The target is apoptosis-associated speck-like protein containing a CARD, from Salamandroidea.

Target sequence: MAKTLRDHIEYALESLEEAAYKKFRRSLSDAEVQAGYDKIPRGTLERKDAIDVADLIISYYRLEYGLSLTLQVLERINQKDVAEHLRKAAGADGFAGSTAPPLNPSTGGAGATASDKHFVDKHREAIISRCTLVEPILDRLVSLEFLTEEQYDSVRAMTTTQNKMRELYKFMHGWGEAGKEAFYRALREQNGPLVRDLGGQ

Starting minibinder sequence: NSPRISYSDMREIVREMKRESKDLGKEYIDLMKIYLLDYIEIGEVNTLEEMREKRREMKDYFYKYAEEEKRASQ

Backbone model:
């Protein structure tokens, strides 16, 4: 029998140890939410069980955004295994087509967070040395206008994959967090195993 | 037999975002680009016309969000 999205959220929350569940409720009440939605008050979440919290998430945020926000909060409280299981379970039952926006498309919240480098900054050396195909990544970045055509040509003019990647990184400091996120997603699409090996999603 | 978003289709949708949402500014247009990539990755968007529908939805969403942000700063 197929489970509803509410059932998947409930199951994920039930799988949390008590301390993590308390962190989840607190982090959910403090979460930044999209315009048009209200935060769930801390007092409303206090002492609620997983059934009630799943119902509140769906009531406040609807199915699609509610799922996205739940995943986001789970990752914030370092429950990535639970978030991954929820994401896979929801996808298997046809909820993968959700339009839910990511919490921080640019990762790390603010574009200038000094303590939490973007994945592509943190893993610069490994990405340069291990990335095998650059052109599809460049095509995506120029099509999204994170690279200019002049920059695209400059990268392509380099003679090795590693030098192409080094040149690309020279331009990246000017893109802001959205550009780094676009690069990460292009890298994941082209080389999922590398991204997973480095601890990415 | 899996149609994929072509380079030219991607450039077209970005030009439309800039034309139709110029008042939002670069930061929000960049966010729209990232959300569009999510929709493509999960298979919800597969054609230029589906990208256009999502662009219109995101435009409405981000205009409301930007308006709320301006009011909060007054």
């Amino acid at each position: 029998m197929a489970k509803t999205l509410r059932d998947h959220i409930e199951y994920a929350l039930e799988s949390l140890e008590e301390a993590a569940y308390k962190k989840f409720r607190r982090s959910l009440s403090d979460a930044e939410v999209q315009a048009g939605y209200d935060k769930i008050p801390r007092g409303t979440l206090e002492r609620k069980d997983a059934i009630d919290v799943a119902d509140l998430i769906i009531s406040y945020y609807r199915l699609e955004y509610g799922l996205s926000l739940t995943l986001q909060v789970l990752e914030r409280i370092n429950q990535k295994d639970v978030a991954e299981h929820l994401r896979k379970a929801a996808g298997a039952d046809g909820f993968a087509g959700s339009t839910a926006p990511p919490l921080n498309p640019s990762t790390g919240g603010a574009g200038a967070t000094a303590s939490d480098k973007h994945f592509v900054d943190k893993h610069r050396e490994a990405i340069i040395s291990r990335c095998t195909l650059v052109e599809p990544i460049l095509d995506r970045l120029v099509s999204l206008e994170f690279l200019t055509e002049e920059q695209y040509d400059s990268v392509r003019a380099m003679t090795t994959t590693q030098n192409k990647m080094r040149e690309l990184y020279k331009f990246m400091h000017g893109w802001g967090e959205a550009g780094k996120e676009a690069f990460y997603r292009a890298l994941r699409e082209q080389n999922g195993p590398l991204v997973r090996d480095l601890g990415g999603q | 037999n899996s149609p994929r978003i072509s380079y030219s289709d991607m450039r077209e949708i970005v030009r439309e975002m800039k034309r139709e949402s110029k008042d939002l500014g670069k930061e929000y247009i960049d966010l729209m680009k990232i959300y569009l990539l999510d929709y493509i990755e999960i298979g919800e968007v597969n054609t230029l016309e589906e990208m256009r529908e999502k662009r219109r939805e995101m435009k409405d969403y981000f205009y409301k969000y930007a308006e709320e942000e301006k009011r909060a700063s007054q």

All structures and changes in binding described here were predicted by computation, and none was measured.

The first variant carried I42N, at a position in the binder's second helix where isoleucine had no lasting contact with the target. Predicted binding was stronger, and this variant replaced the starting design as the reference. Asn42 only grazed target Gly97, but the binder shifted and its Phe62 settled against target Phe95. The gain may have come from that repositioning more than from the asparagine's own contact.

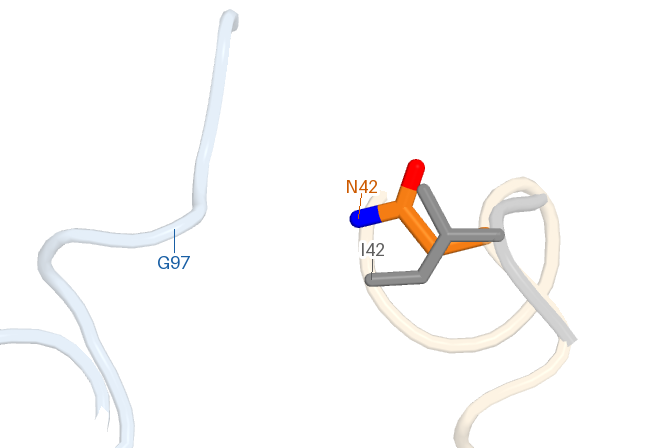
I42N near target Gly97, with the old binder overlaid on the new pose, the old side chain gray, the new one orange and the target blue. The close-ups each come from a single predicted structure, whose polar contacts are dashed; the text counts only contacts that most of the models share.

P3Y and D38I came next. Binder Pro3, in the N-terminal loop, had no regular partner, while Asp38 in the second helix formed a salt bridge with target Arg185 and hydrogen bonds to Ser98 and the Thr99 backbone. The pair came out ahead in the prediction and was carried forward. Tyr3 found no stable contact, Ile38 lay against target Ala100 and Arg185, and binder Glu41 also packed against Arg185. Nonpolar contact with the arginine's long side chain may have substituted well for the salt bridge, though neither mutation was tested alone.

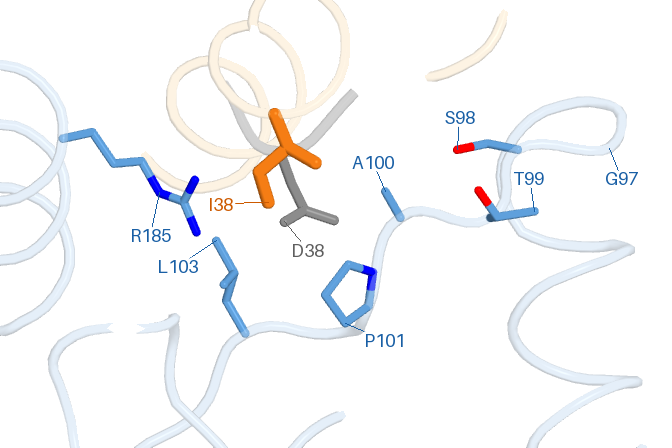
D38I among target Ser98, Thr99, Ala100 and Arg185.

R4P replaced a binder arginine that brushed target Glu189, and N42T changed an asparagine that by now had no consistent contact. Computed binding went up, making this the reference. Neither new residue engaged the target, but binder Asn1 gained a hydrogen bond to target Arg140, and binder Ser2 bonded to target Glu189 through both backbone and side chain. Binder Lys18 and Glu41 lost some packing. Proline restricts the backbone and could have helped position the N-terminus, although Thr42 may also have contributed.

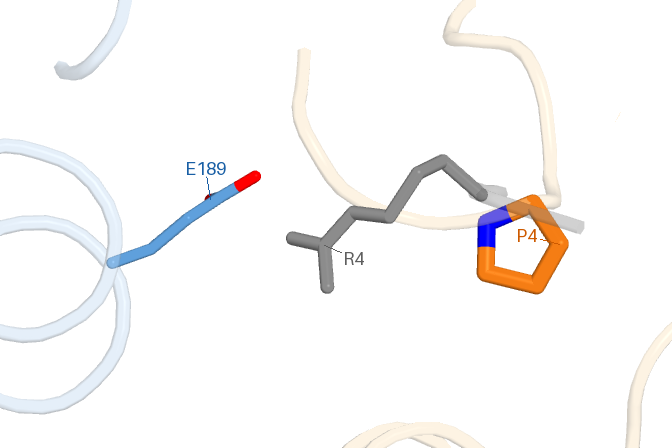
R4P beside target Glu189.

The next variant combined I34L and E69Q. In the binder's second helix, Ile34 rested on target Ala178, Glu181 and Ala182; in the third, Glu69 formed a salt bridge with target Arg62 and a hydrogen bond to the Leu63 backbone. Predicted binding was about the same, so the reference stood. Leu34 covered the same residues as isoleucine, while Gln69 let go of the target. The glutamate's contacts apparently mattered little, or were offset by small adjustments elsewhere.

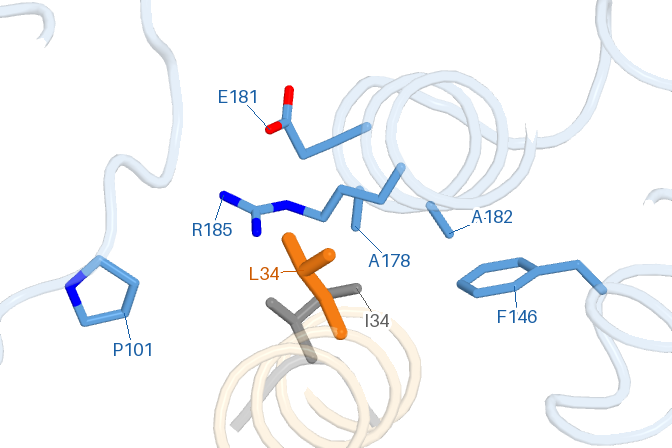
I34L facing target Ala178, Glu181 and Ala182.

I34L was then tried alone, changing only the binder side chain that lay on target Ala178, Glu181 and Ala182. It came out roughly level with the reference in the prediction and was not kept. Leucine again held the same partners, suggesting that this patch accepted either aliphatic shape. Comparison with the preceding variant also implied that E69Q had been close to neutral there.

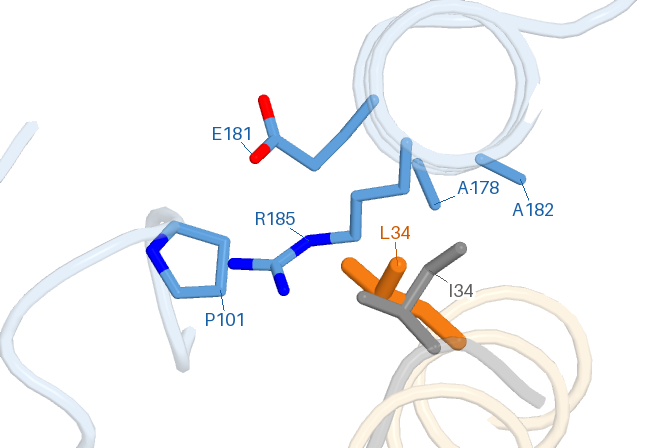
I34L with target Ala178, Glu181, Ala182 and Arg185, the old binder overlaid on the new pose.

Another variant paired I34L, on that same patch, with I5V, at a binder loop residue that made no persistent target contact. The result was a predicted loss. Leu34 packed as before and Val5 remained unengaged, but the hydrogen bonds from binder Asn1 and Ser2 disappeared, even as Tyr3 gained one to target Arg140. Since I34L alone had been neutral, I5V was the likely cause, perhaps because the shorter side chain supported the loop less well.

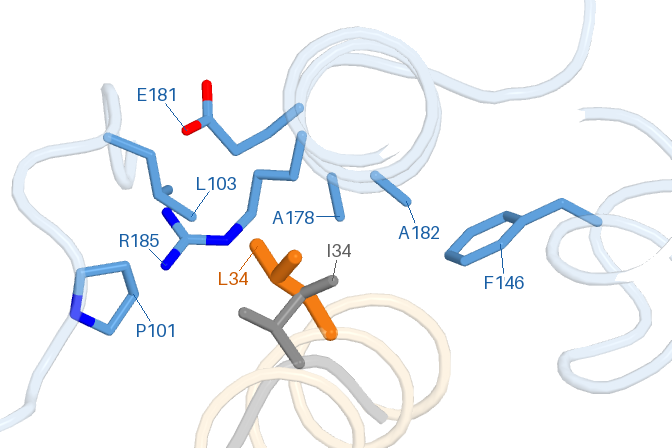
I34L surrounded by target Phe146, Ala178, Glu181 and Ala182.

K33N and Y61E altered separate contact areas. Binder Lys33 had hydrogen-bonded to the backbone of target Leu144 and lain along Leu144 and Phe146, while Tyr61, in the binder's third helix, had rested on target Gly94 and Phe95. Predicted binding was far weaker, and the binder could not be placed reliably. Asparagine may have been too short to do the lysine's job, and glutamate is a poor partner for an aromatic surface, but the two effects could not be separated.

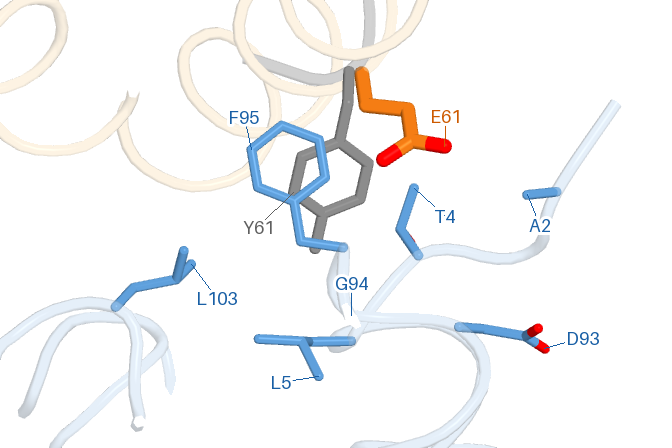
Y61E near target Gly94 and Phe95, with the variant superimposed on the earlier design's pose.

Near the binder's C-terminus, E69N replaced the glutamate that engaged target Arg62 and Leu63, and A72E replaced an alanine touching target Ile58. This variant came out behind in the prediction. Neither new residue held on to the target, the pose moved, and the binder's N-terminal hydrogen bonds were lost. Giving up the Glu69 contacts had been tolerated with glutamine, so the cost more plausibly lay in the larger, charged Glu72 or in asparagine's poor fit to a helix.

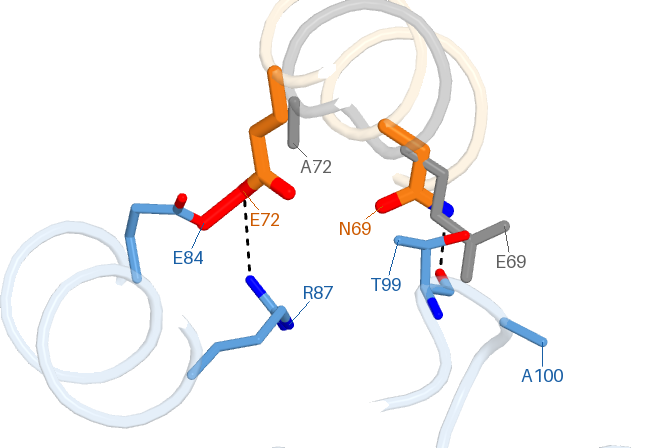
A72E and E69N with target Glu84, Arg87, Thr99 and Ala100, the old binder overlaid on the new pose.

Y61F removed just the hydroxyl from the binder ring that sat against target Gly94 and Phe95. Computed binding went down. Phe61 kept no stable contact in the shifted complex, and binder Asn1 and Ser2 lost their bonds to target Arg140 and Glu189. The hydroxyl may have favored the earlier arrangement, but it had shown no hydrogen bond to the target, so the contacts left its role unexplained.

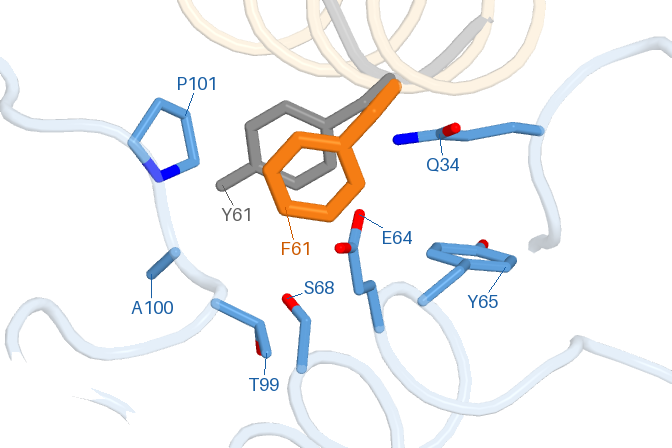
Y61F with target Glu64, Tyr65, Thr99 and Ala100, the old binder overlaid on the new pose.

R11Y was tested with Y35A. Arg11, in the binder's first helix, had a salt bridge to target Glu149 and a hydrogen bond to the Val142 backbone. Binder Tyr35 had packed against target Phe95 and Leu103 and bonded to the latter's backbone. A large predicted loss followed. Tyr11 leaned on target Ser143, Ala35 scarcely reached Phe95, and the binder moved, losing its N-terminal bonds. Removing a complementary charge and removing a broad aromatic surface could each have been costly.

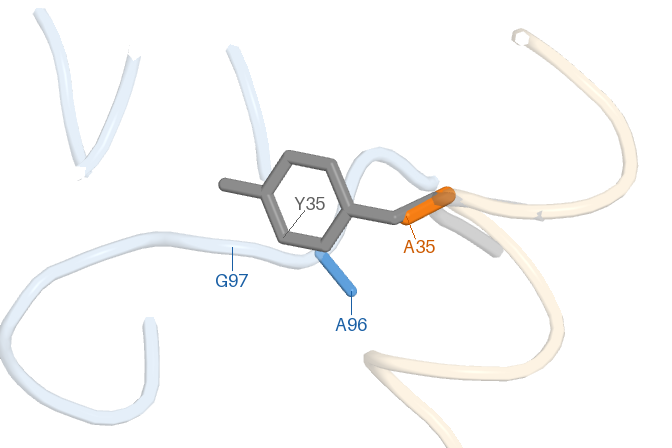
Y35A near target Ala96 and Gly97, the old binder overlaid on the new pose.

Y7S and I34F took a ring from the binder's first helix and added one to its second. Tyr7 had covered target Asp139, Arg140 and Ser143, and Ile34 had occupied the patch around target Ala178 and Ala182. The variant fell far behind in the prediction, with no dependable bound arrangement. Serine probably could not span the tyrosine's surface, and phenylalanine may have been too bulky where leucine had fitted; either might account for the result.

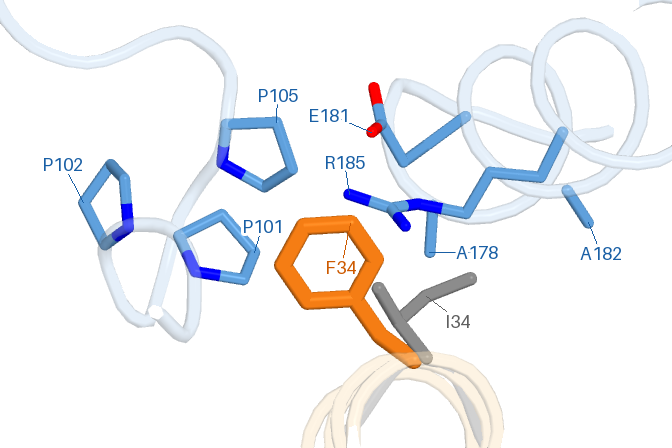
I34F by target Ala178, Glu181 and Ala182, with the variant superimposed on the earlier design's pose.

V14R changed a binder valine seated against target Leu144 and Glu145, and the accompanying S73N changed a serine that only skimmed target Ser59. Computed binding dropped sharply, and the modelled complex was too uncertain for its contacts to be read. Although arginine can pair with glutamate, it may have lacked room in a place occupied by compact valine. A contribution from Asn73 could not be excluded.

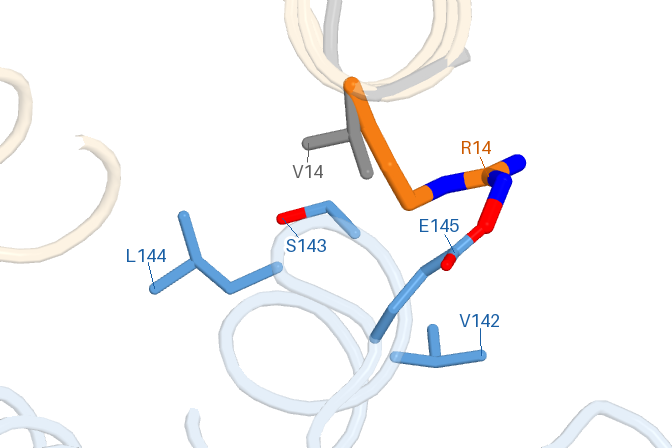
V14R alongside target Val142, Ser143, Leu144 and Glu145.

Y7A and V14I both fell in the binder's first helix, where Tyr7 met target Asp139, Arg140 and Ser143, and Val14 met target Leu144 and Glu145. Predicted binding was weaker. Ile14 preserved the valine's contacts, whereas Ala7 retained only a glancing touch on Ser143, and binder Asn1, Ser2 and Arg11 lost hydrogen bonds. The missing ring seemed the likelier explanation, though the paired change did not establish it.

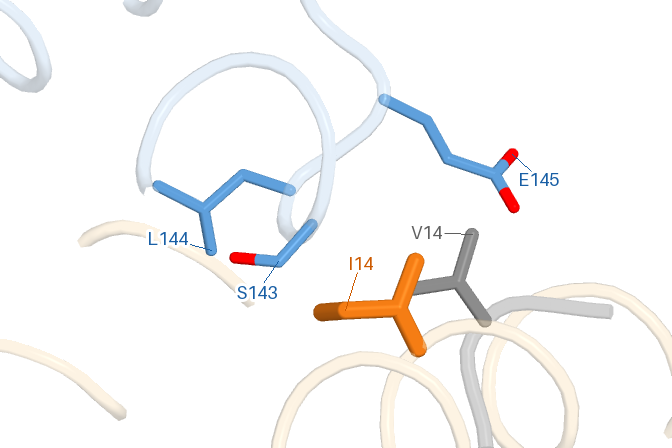
V14I against target Ser143, Leu144 and Glu145.

I40V shortened a residue in the binder's second helix that had no regular target contact, while E69Q again replaced the partner of target Arg62 and Leu63. Together they gave a predicted gain, and the variant became the reference. Neither new side chain held the target, but the pose changed. Binder Arg11 gave up its bond to target Val142 and gained a backbone hydrogen bond with Ser143, a salt bridge with Glu145 and packing against Glu149. Binder Leu37 left target Leu144 and Ala182. The earlier neutrality of E69Q hinted that Val40 helped the helices settle differently, but I40V was never tested alone.

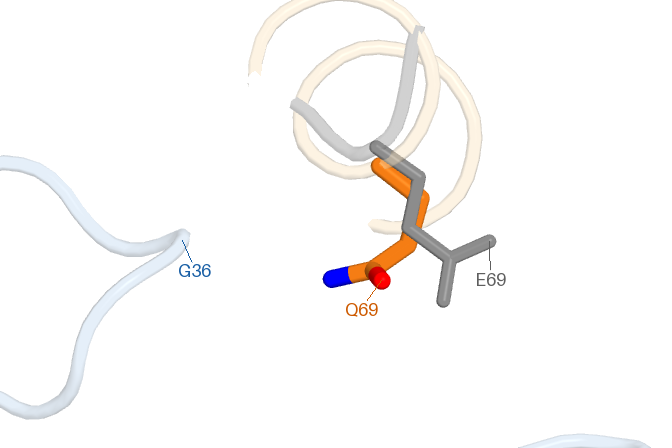
E69Q near target Gly36, the old binder overlaid on the new pose.

E27R and E44R reversed the charges of binder glutamates in the second helix and the following loop, neither of which had a steady target partner. Against the new reference, computed binding fell steeply. Arg27 brushed target Pro105 and Ser106, while Arg44 packed against target Leu5 and formed a salt bridge with Glu64. The binder shifted and lost N-terminal contacts with target Arg140 and Glu189, so the new attractions may have drawn it into a less favorable position.

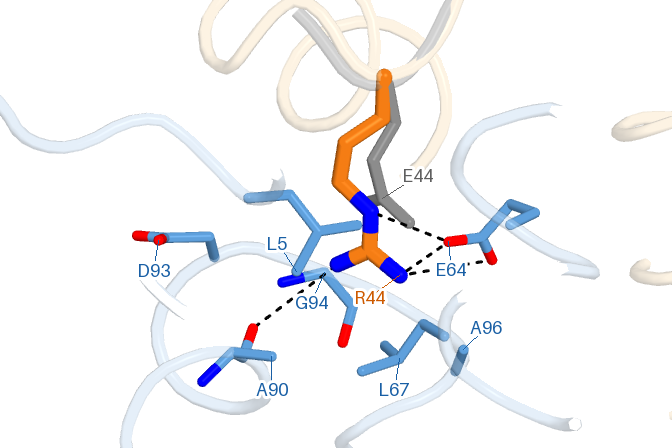
E44R with target Leu5, Glu64 and Leu67, the old binder overlaid on the new pose.

K64E made the opposite charge reversal, at a lysine in the binder's third helix that did not engage the target. Predicted binding was essentially unchanged, and the reference was retained. The glutamate likewise found no partner. As the pose shifted, binder Tyr39 met target Gly94 and binder Leu31 left target Leu103, an apparently even exchange.

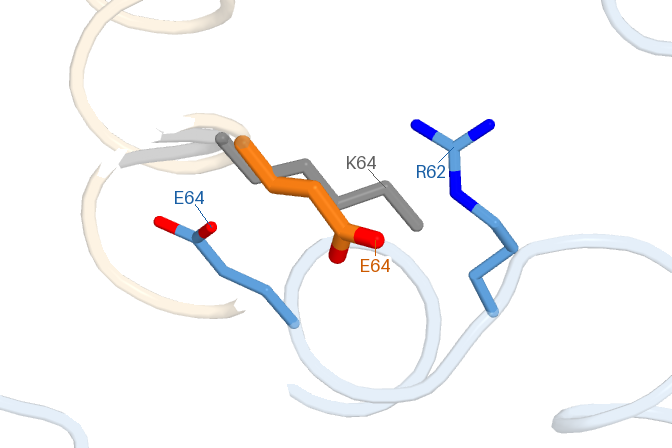
Binder K64E with target Arg62 and Glu64, the old binder overlaid on the new pose.

K33R exchanged one positive side chain for another where binder Lys33 bonded to the backbones of target Leu144 and Glu145 and lay against Leu144 and Phe146. It came out far behind in the prediction. Arg33 kept the Leu144 hydrogen bond and the Phe146 contact but lost the others. The binder moved, its Asp30 left target Phe146, and N-terminal bonds broke. Charge alone was evidently insufficient: lysine's slim chain and compact amine probably fitted this stretch of backbone better than arginine's broad, flat tip.

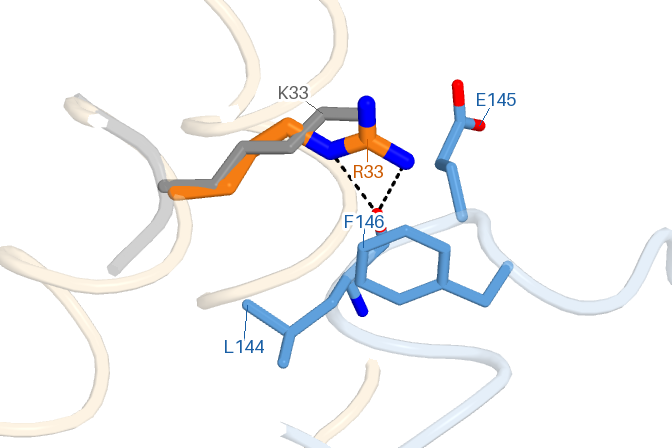
K33R at target Leu144, Glu145 and Phe146, the old binder overlaid on the new pose.

M10L was combined with Y61F. Binder Met10 had lain across target Ser143 and Leu144, while Tyr61 had no lasting contact in this reference. The predicted loss was large. Leu10 reached only Ser143, Phe61 met target Phe95, and the shifted binder again lost its N-terminal hydrogen bonds. Branched leucine may have lacked methionine's flexible reach, but Y61F had been unfavorable alone in an earlier reference and could have shared the cost.

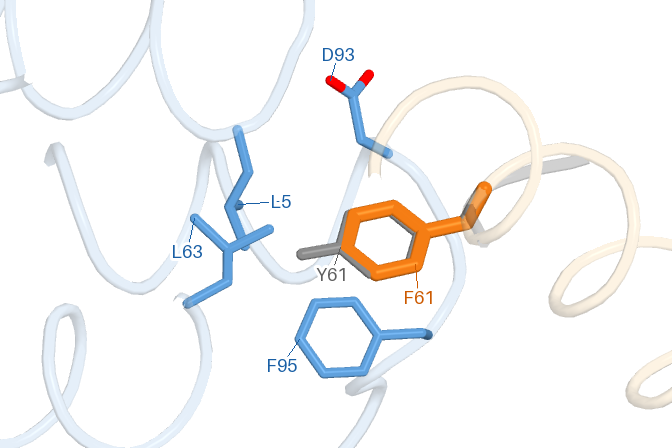
Y61F with target Leu5, Leu63, Asp93 and Phe95, the old binder overlaid on the new pose.

The best design overall was the variant that introduced I40V and E69Q. Relative to the start it carried P3Y, R4P, D38I, I40V, I42T and E69Q, with far stronger predicted binding and a confidently modelled interface.

Final sequence: NSYPISYSDMREIVREMKRESKDLGKEYIDLMKIYLLIYVETGEVNTLEEMREKRREMKDYFYKYAEEQKRASQ

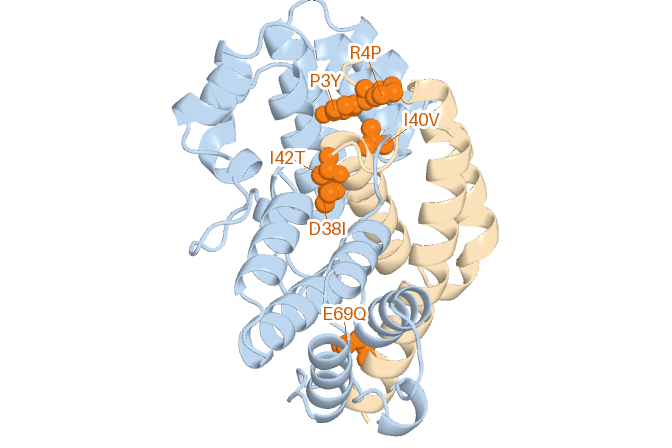
The whole final complex, with the target pale blue, the binder pale orange and the side chains that differ from the start as orange spheres.

The predictions favored a binder whose first two helices covered the target from Asp139 to Glu149 and from Ala178 to Arg188. On the binder's first helix, that meant an aromatic Tyr7, a flexible Met10 and a compact, nonpolar Val14 over the surface around target Ser143 and Leu144. Positive charges at binder Arg11, Arg15 and Lys18 paired with target Glu145, and Arg11 also reached Glu149. On the second helix, the clearest preference was for Lys33 against the target backbone. Binder position 34 accepted isoleucine or leucine, Leu37 and Ile38 supplied nonpolar packing against target Arg185, and binder Glu41 paired with target Arg185 and Arg188.

The predictions also favored an N-terminal loop lying against target Arg140 and Glu189; every variant with weaker computed binding and an interpretable pose lost hydrogen bonds there. They disfavored arginine at binder position 33, phenylalanine at 61 and probably valine at 5. With less certainty, because the mutations came in pairs, they argued against small residues at 7 and 35, leucine at 10, loss of the charge at 11, bulky residues at 14 and 34, arginines at 27 and 44, and glutamate at 72. Several predicted gains involved residues with little or no target contact, so the favored designs were distinguished more by how the whole binder sat than by what each new side chain touched.